The binder, an antibody Fv, covers a surface of loops, strands and helices on a lipocalin-like domain-containing protein from Massilia. This surface offers an acidic cluster, several basic side chains and some nonpolar patches.

Target: MTAPVIATLALAALPAWADAPADYEQAVVGKWRLTAALDGADVTSLDEKEAQRLVGRVFTIRRDAITFGDRKCGPSEFEAESVEPRMFVREQFHADAAKLHLPSPVTVVDLSCTSVFIKNAVTLVIAWKGWFFDAVRVKR

Starting binder: VH: QVQLVQSGAEVKKPGASVKVSCKASGYTSLYDDTHWVRQAPGQGLEWMGYIRPHGGRKKYNEKFKGKATMTSDTSASTAYMELSSLRSDDTAVYYCARDYPYIYIMAYWGQGTTVTVSS VL: DIVMTQSPSTLSASVGDRVTITCKASQSIGDNLAWYQQKPGKAPKLLISDASKLQSGVPSRFSGSGSGTEFTLTISSLQPDDFATYFCQQTNSYPFTFGQGTKLEIK

Predicted starting complex, target first:
Amino acid sequence: MTAPVIATLALAALPAWADAPADYEQAVVGKWRLTAALDGADVTSLDEKEAQRLVGRVFTIRRDAITFGDRKCGPSEFEAESVEPRMFVREQFHADAAKLHLPSPVTVVDLSCTSVFIKNAVTLVIAWKGWFFDAVRVKR
Amino acid sequence: QVQLVQSGAEVKKPGASVKVSCKASGYTSLYDDTHWVRQAPGQGLEWMGYIRPHGGRKKYNEKFKGKATMTSDTSASTAYMELSSLRSDDTAVYYCARDYPYIYIMAYWGQGTTVTVSS
Amino acid sequence: DIVMTQSPSTLSASVGDRVTITCKASQSIGDNLAWYQQKPGKAPKLLISDASKLQSGVPSRFSGSGSGTEFTLTISSLQPDDFATYFCQQTNSYPFTFGQGTKLEIK
Repeated sequence: MTAPVIATLALAALPAWADAPADYEQAVVGKWRLTAALDGADVTSLDEKEAQRLVGRVFTIRRDAITFGDRKCGPSEFEAESVEPRMFVREQFHADAAKLHLPSPVTVVDLSCTSVFIKNAVTLVIAWKGWFFDAVRVKR
Repeated sequence: QVQLVQSGAEVKKPGASVKVSCKASGYTSLYDDTHWVRQAPGQGLEWMGYIRPHGGRKKYNEKFKGKATMTSDTSASTAYMELSSLRSDDTAVYYCARDYPYIYIMAYWGQGTTVTVSS
Repeated sequence: DIVMTQSPSTLSASVGDRVTITCKASQSIGDNLAWYQQKPGKAPKLLISDASKLQSGVPSRFSGSGSGTEFTLTISSLQPDDFATYFCQQTNSYPFTFGQGTKLEIK
């Protein structure tokens, strides 16, 4: 467990050898509406009321930038990994995965200024300022 | 509470290298990001980059690419920064700082390591 | 790189004064701004995160405000312990640049 393992991600029936960053990029690039504030980490920039106020807003993931409200960051490298969510969320985010309802294993995609978990084909769990949000893709 | 203890002061000749260590103790995640910040004598603070132990992610301020190399040893709860091809203008205090991931609250700082490069 | 400009560079004030230090960003950084205090020979100490969130153990006479491009650190009643240099830092975009510092001298 001392070296990072780039697990082959099974996003959409990908071959085990095809682990290109563009595949994860396509899975997460887009506009995502926050649908629920699930839980906060041990240390947060948002309290529960602030987190609930973000529900309904749109989190935008692009190759050149991540935008949400006033925050803009990027460009992202879209580093993806398949992880066991309970240990990963505890160790990386100082948080409890119980309320996130993530599959095990789960694909996490690092976006530089935050990370997202691919919950299923149309849902992410987005980490933001120490809170975790369910989000659904917004159609164009 | 996290405590960060850095290695001691170093005096080096131009062209040498130095490796500064930053050991974390107390409440800590093995996987928290470690930032490196430079302060030249009488100057302000410069962010040099960070290293994330999990996944090996690193981000360098472009100014320090090729000069600084950041590594970590999670089993020892220690981050390292190596400076290569030292010059007199690399003389500075080098700080490590830990943040809570993705919220960029650099709340814990090491005591600083003075690196002096003299001919 | 986002340039952070502090003003004034040096400020002289008396115990009990209300002190204001300004930090301006070269582009919008939202609320992604931290304030640090540094005393001679010591590491920086985080005072305020997210422009206005006072850190645990920091006296309530310290406060922060602002968003976008202009930010203010205020000390409501200056104490002798507040003699230090103050830095702002943006955490919006890499590299996470600092302001050049404001030296607060107590008279």

Residues are numbered sequentially along each chain. All structures and binding changes here are computational predictions, with nothing measured at the bench.

## Variant 1

Q: Light-chain S52 has no stable target contact, and the light-chain T91 backbone hydrogen-bonds to target R71. What do S52H and T91V do together?

A: Predicted affinity rises, and this becomes the parent sequence. V91 keeps the backbone bond and H52 stays unengaged, while light-chain S28 and N92 gain hydrogen bonds around target D70 and R71. The benefit may be indirect, and neither edit can be credited alone.

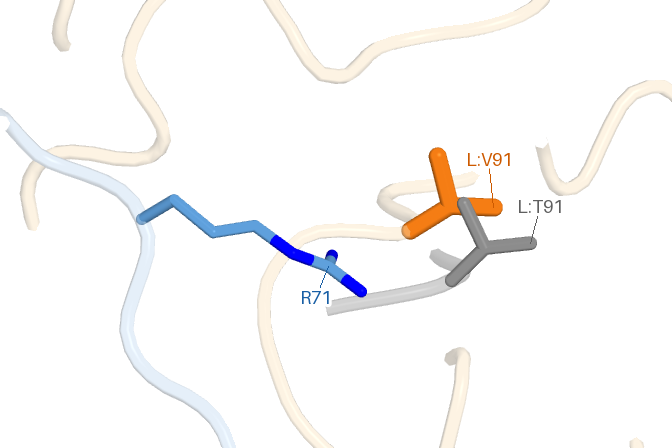
Light-chain T91V beside target R71, with the old side chain gray, the new one orange and the target blue. Dashes in these pictures mark polar contacts in a single prediction; the description keeps to bonds found in a majority of the models.

## Variant 2

Q: Light-chain D50 lies against target S45 and hydrogen-bonds to it. How does D50T fare?

A: It is predicted to bind more weakly than the parent sequence and is dropped. Threonine only grazes S45, suggesting that the carboxylate suits this polar spot better.

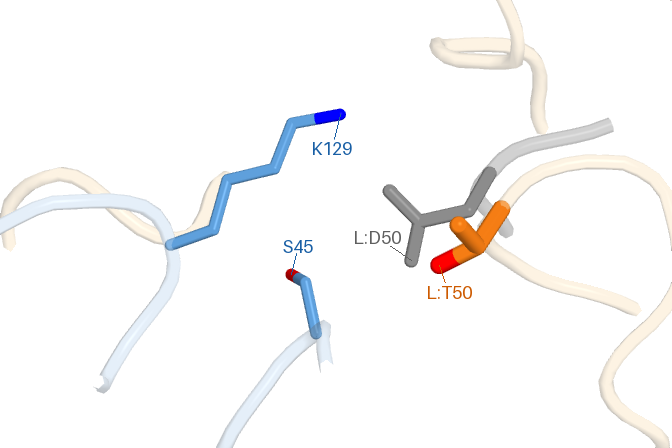
Light-chain D50T with target S45 and K129.

## Variant 3

Q: Heavy-chain Y104 rests against target R71 and C113, bonding to the C113 backbone. What follows from Y104H?

A: Predicted affinity is about the same, so the parent sequence stays. Histidine merely brushes R71, while heavy-chain Y27 gains a bond to target H94, possibly compensating.

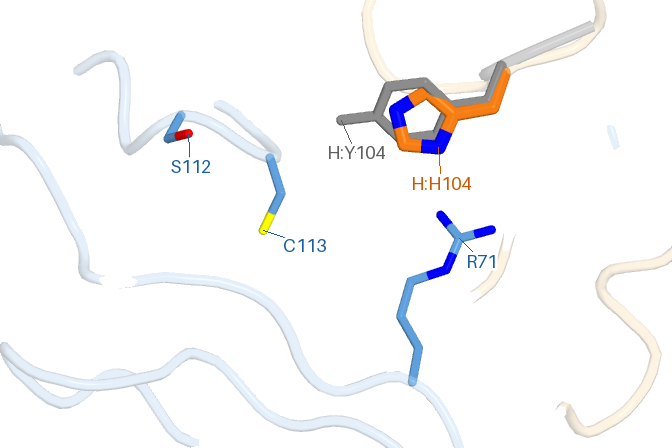
Heavy-chain Y104H with target R71, S112 and C113.

## Variant 4

Q: Heavy-chain S29 skims target E91 and H94, and heavy-chain L30 has no lasting contact. What about S29I with L30G?

A: Binding is expected to change little, and neither edit is kept. Neither new residue engages the target, and there was probably little contact to lose.

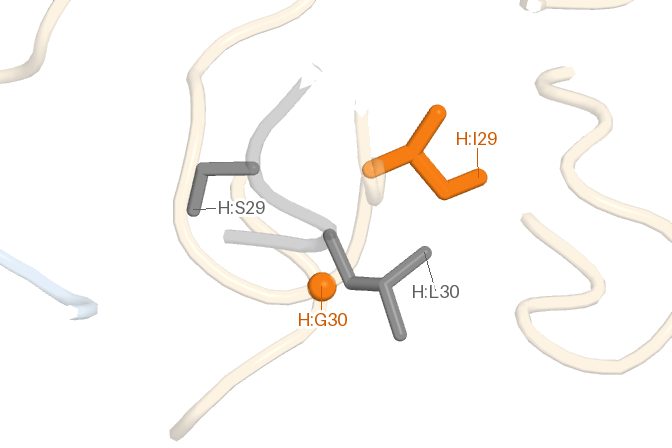
Heavy-chain S29I and L30G, with the old binder overlaid on the new pose.

## Variant 5

Q: Heavy-chain H54 hydrogen-bonds to target E81 and leans on F88; light-chain D31 forms a salt bridge with target K129. What happens with H54I and D31N?

A: Predicted affinity falls sharply, and the pair is discarded. I54 only grazes target Q92, and N31 hardly meets K129. Losing polar partners in two places probably hurts, though each edit's share is unknown.

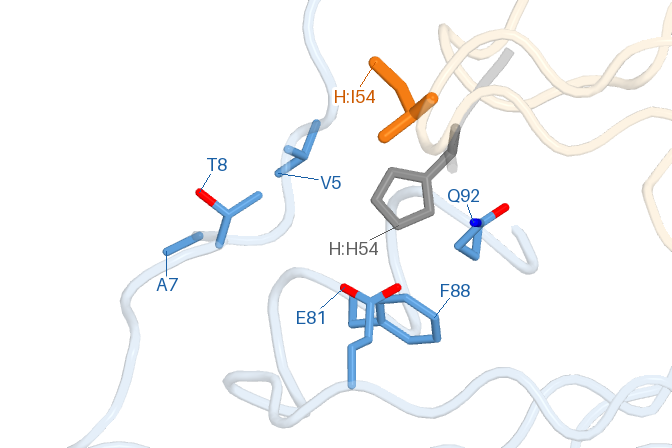
Heavy-chain H54I with target E81, F88 and Q92.

## Variant 6

Q: Heavy-chain P101 lightly touches target Q92 and H94. Does P101L alter binding?

A: Predicted affinity holds roughly steady, and proline stays. Leucine settles against target F93, but light-chain N92 loses a bond to target R71, perhaps offsetting the added nonpolar contact.

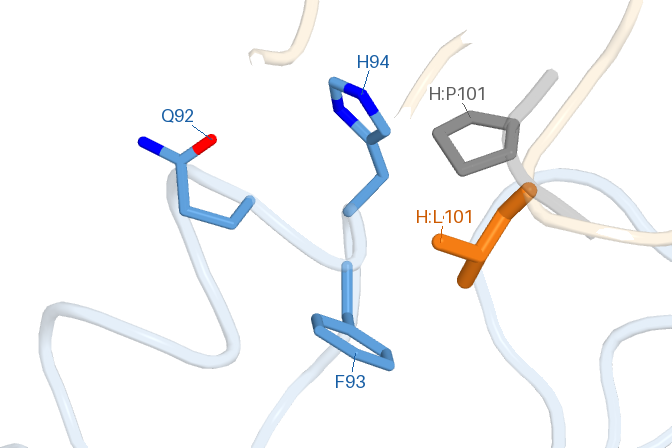
Heavy-chain P101L with target Q92, F93 and H94.

## Variant 7

Q: Heavy-chain I103 nestles against target V43, T44, S45, K129 and G130. How does I103L compare?

A: It is predicted to bind about as tightly and is not adopted. Leucine retains V43 and K129, which may be the essential part of this packing.

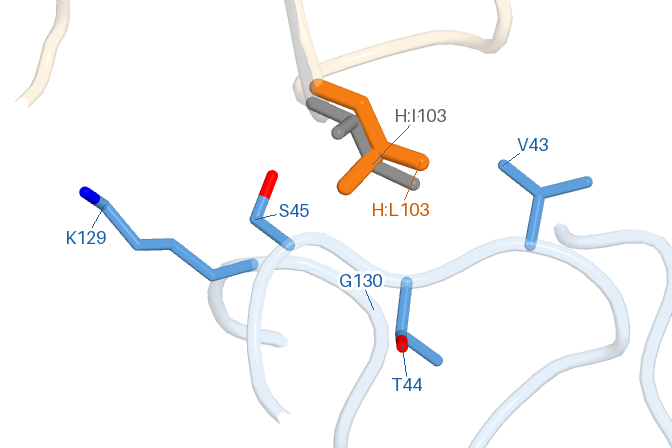
Heavy-chain I103L with target V43, T44, S45, K129 and G130.

## Variant 8

Q: Heavy-chain D32 hydrogen-bonds to target H94, while heavy-chain R57 forms salt bridges with target E77, E79 and D110. What do D32G and R57K bring?

A: They are expected to reduce affinity, so the parent sequence stands. Glycine loses H94, and lysine keeps only E79 and D110. Arginine's broad charged group plausibly spans the acidic cluster better, but either edit could be responsible.

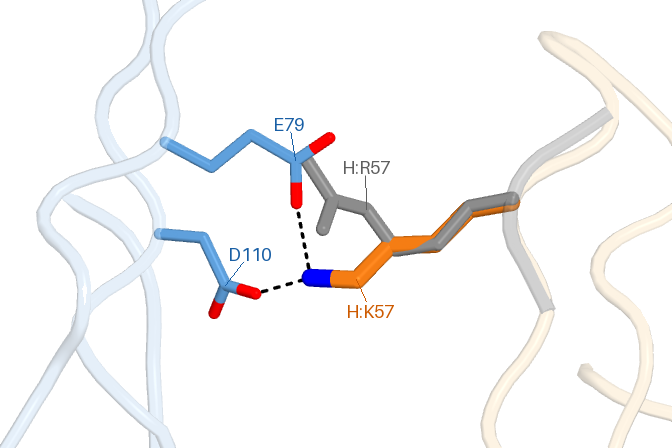
Heavy-chain R57K with target E79 and D110, the old binder overlaid on the new pose.

## Variant 9

Q: Light-chain N92 hydrogen-bonds to target D70 and R71, and light-chain Y94 brushes target G74, S112 and C113. What is the effect of N92S with Y94K?

A: Predicted affinity is lower, and both are set aside. S92 only skims target K72, and K94 finds no partner. Light-chain S28 and V91 also lose their bonds, so the pair may loosen the network around target D70 and R71.

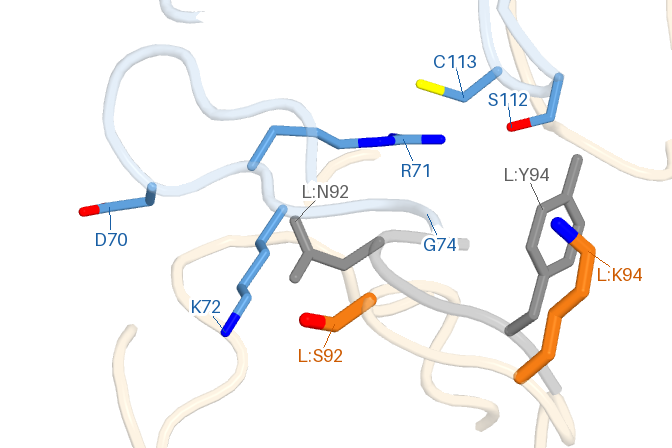
Light-chain N92S and Y94K with target D70, R71, K72, G74, S112 and C113.

## Variant 10

Q: Heavy-chain Y102 covers target F93 and C113 through S115; light-chain K53 bonds to target S45 and pairs with E50. How do Y102N and K53H fare?

A: Predicted binding is essentially unchanged, and neither is retained. N102 hydrogen-bonds to target T114 and the S115 and K129 backbones. H53 rests on S45, while light-chain H52 bonds to E50. These contacts may replace the lost aromatic packing and salt bridge.

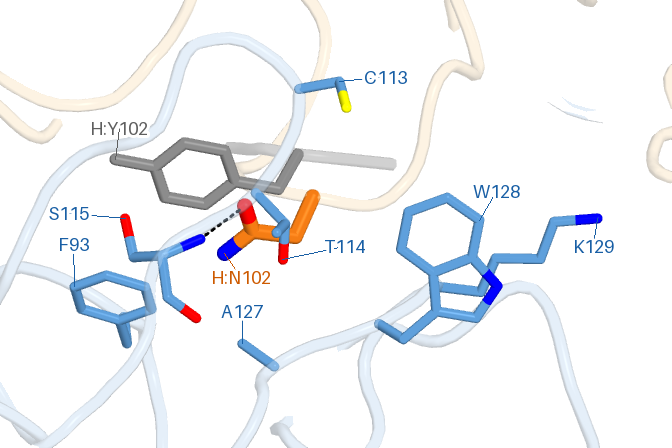
Heavy-chain Y102N with target F93, T114, S115, A127 and K129.

## Variant 11

Q: Heavy-chain P53 makes no consistent target contact. What does P53F do?

A: This edit is expected to enhance affinity and joins the parent sequence. Phenylalanine makes no consistent contact either, so direct interactions do not explain the gain. Replacing proline may let the loop settle differently; elsewhere, some bonds disappear and others form, including one from heavy-chain S29 to target Q92.

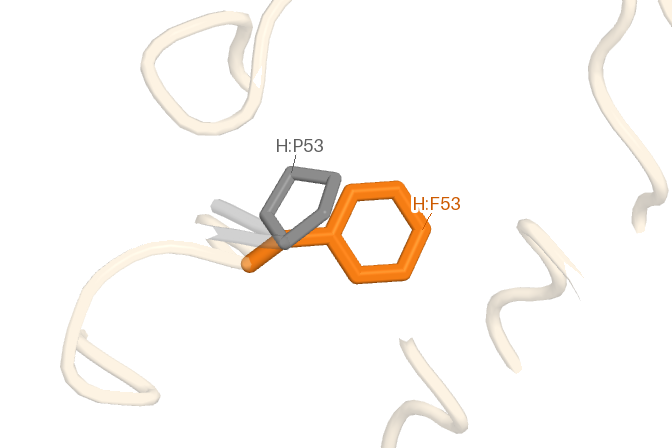
Close-up of heavy-chain P53F.

## Variant 12

Q: Heavy-chain G55 grazes target E79, and heavy-chain Y102 now bonds to target D110 as well as S115. What comes of G55R with Y102N?

A: Predicted affinity scarcely moves, leaving the parent sequence in place. R55 lies along E79 and bonds to the target A80 backbone. N102 keeps target T114 and adds a backbone bond to K129, but gives up the ring's other contacts. Gains and losses may cancel.

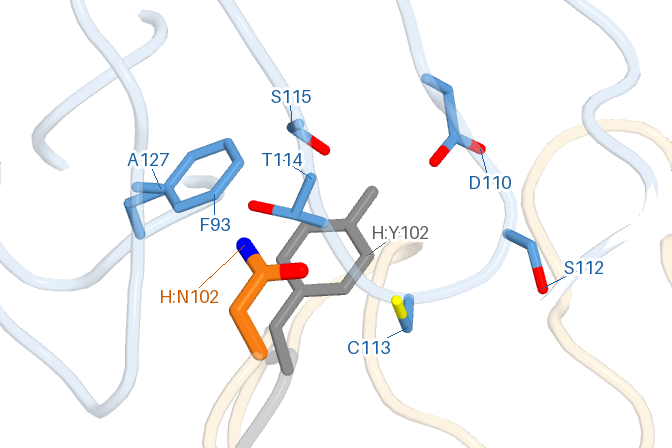
Heavy-chain Y102N with target F93, D110, T114 and S115.

## Variant 13

Q: In the current parent sequence, heavy-chain Y104 simply rests against target R71. How does Y104H fare here?

A: It is predicted to improve binding and is carried forward. Histidine hydrogen-bonds to R71 and meets target C113, while heavy-chain R52 and R57 gain contacts with target L111. The same edit was neutral before heavy-chain P53F, which suggests that F53 creates a setting where the smaller polar ring fits better.

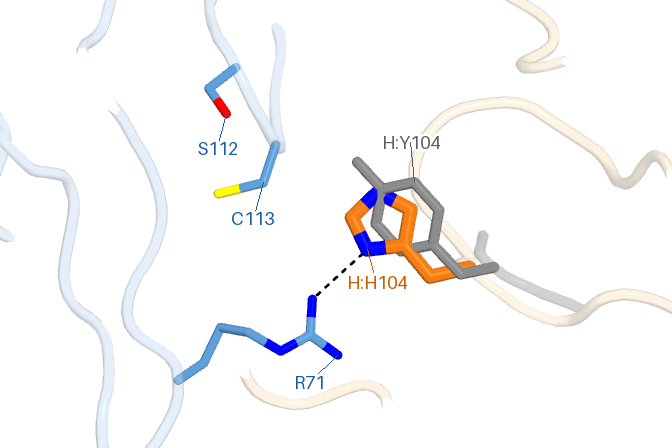
Heavy-chain Y104H with target R71, S112 and C113.

## Variant 14

Q: Heavy-chain Y102 covers target F93 and C113 through S115, bonding to D110, S115 and K129. What does Y102N do alone?

A: Predicted affinity is similar, and tyrosine remains. Asparagine sits against target T114 and A127 and bonds to the S115 and K129 backbones, apparently an adequate substitute for the ring.

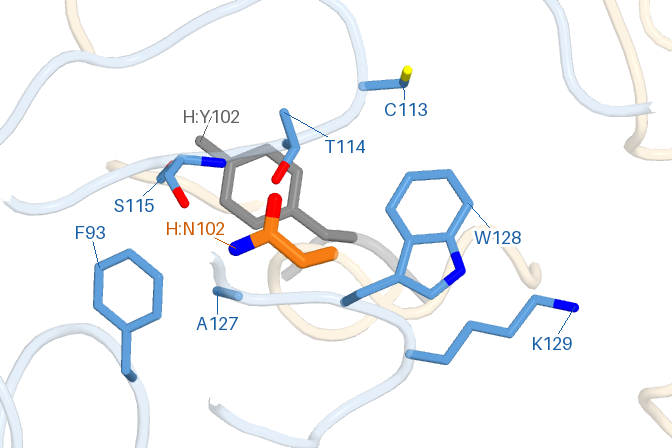
Heavy-chain Y102N with target F93, T114, S115, A127 and K129.

## Variant 15

Q: Heavy-chain Y31 bonds to target E81 and lies against F88, Q92, F93 and D110; light-chain D31 now only brushes target K129. What happens with heavy-chain Y31P and light-chain D31K?

A: The pair is predicted to impair binding greatly and is rejected. Proline loses the tyrosine's contacts and the binder shifts, although K31 forms a salt bridge with target D70. Removing a well-packed ring is a likely cause, but the edits are not tested separately.

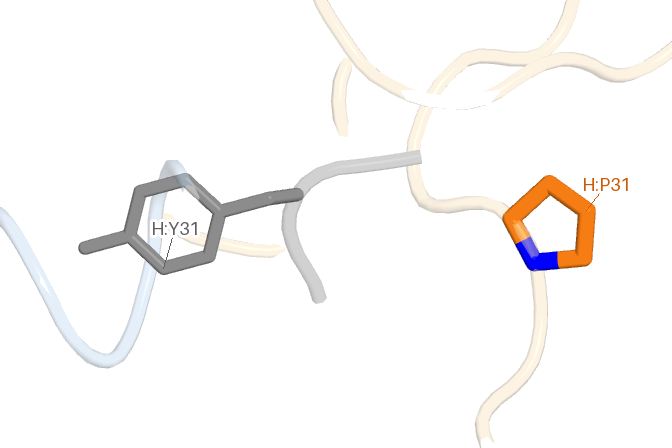
Heavy-chain Y31P, with the old binder overlaid on the new pose.

## What the target wants

The best design is variant 13, carrying light-chain S52H and T91V with heavy-chain P53F and Y104H. Its predicted affinity is far higher than the starting binder's, and its interface is modelled with confidence.

Final binder: VH: QVQLVQSGAEVKKPGASVKVSCKASGYTSLYDDTHWVRQAPGQGLEWMGYIRFHGGRKKYNEKFKGKATMTSDTSASTAYMELSSLRSDDTAVYYCARDYPYIHIMAYWGQGTTVTVSS VL: DIVMTQSPSTLSASVGDRVTITCKASQSIGDNLAWYQQKPGKAPKLLISDAHKLQSGVPSRFSGSGSGTEFTLTISSLQPDDFATYFCQQVNSYPFTFGQGTKLEIK

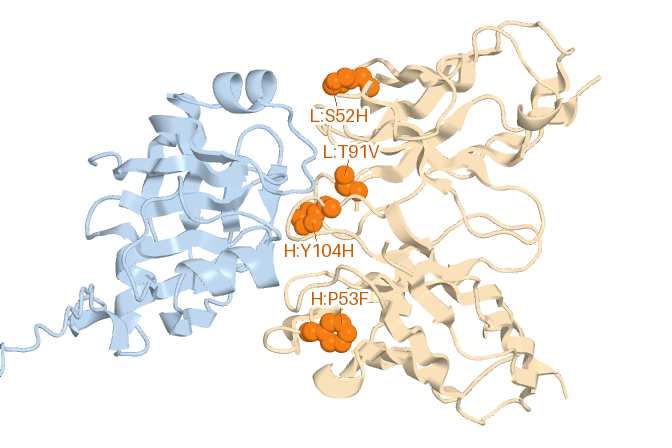
The final complex, with the target pale blue, the binder pale orange and side chains that differ from the start as orange spheres.

On the heavy chain, the predictions favor arginines at 52 and 57 facing the acidic patch around target D110, with a polar ring at 54. They also favor tyrosine at heavy-chain 31 against target F88 and F93, an aliphatic residue at heavy-chain 103 against target V43, and, alongside heavy-chain F53, histidine at 104 by target R71. Heavy-chain 102 accepts tyrosine or asparagine.

On the light chain, they favor aspartate at 50 near target S45 and K129, and asparagine at light-chain 92 against the target D70 and R71 backbone.

They argue against light-chain D50T and, on the evidence of paired edits only, against stripping the contacts of heavy-chain Y31, H54 and R57 or light-chain N92. Replacing light-chain D31 also deserves caution, since both of the largest predicted losses include it.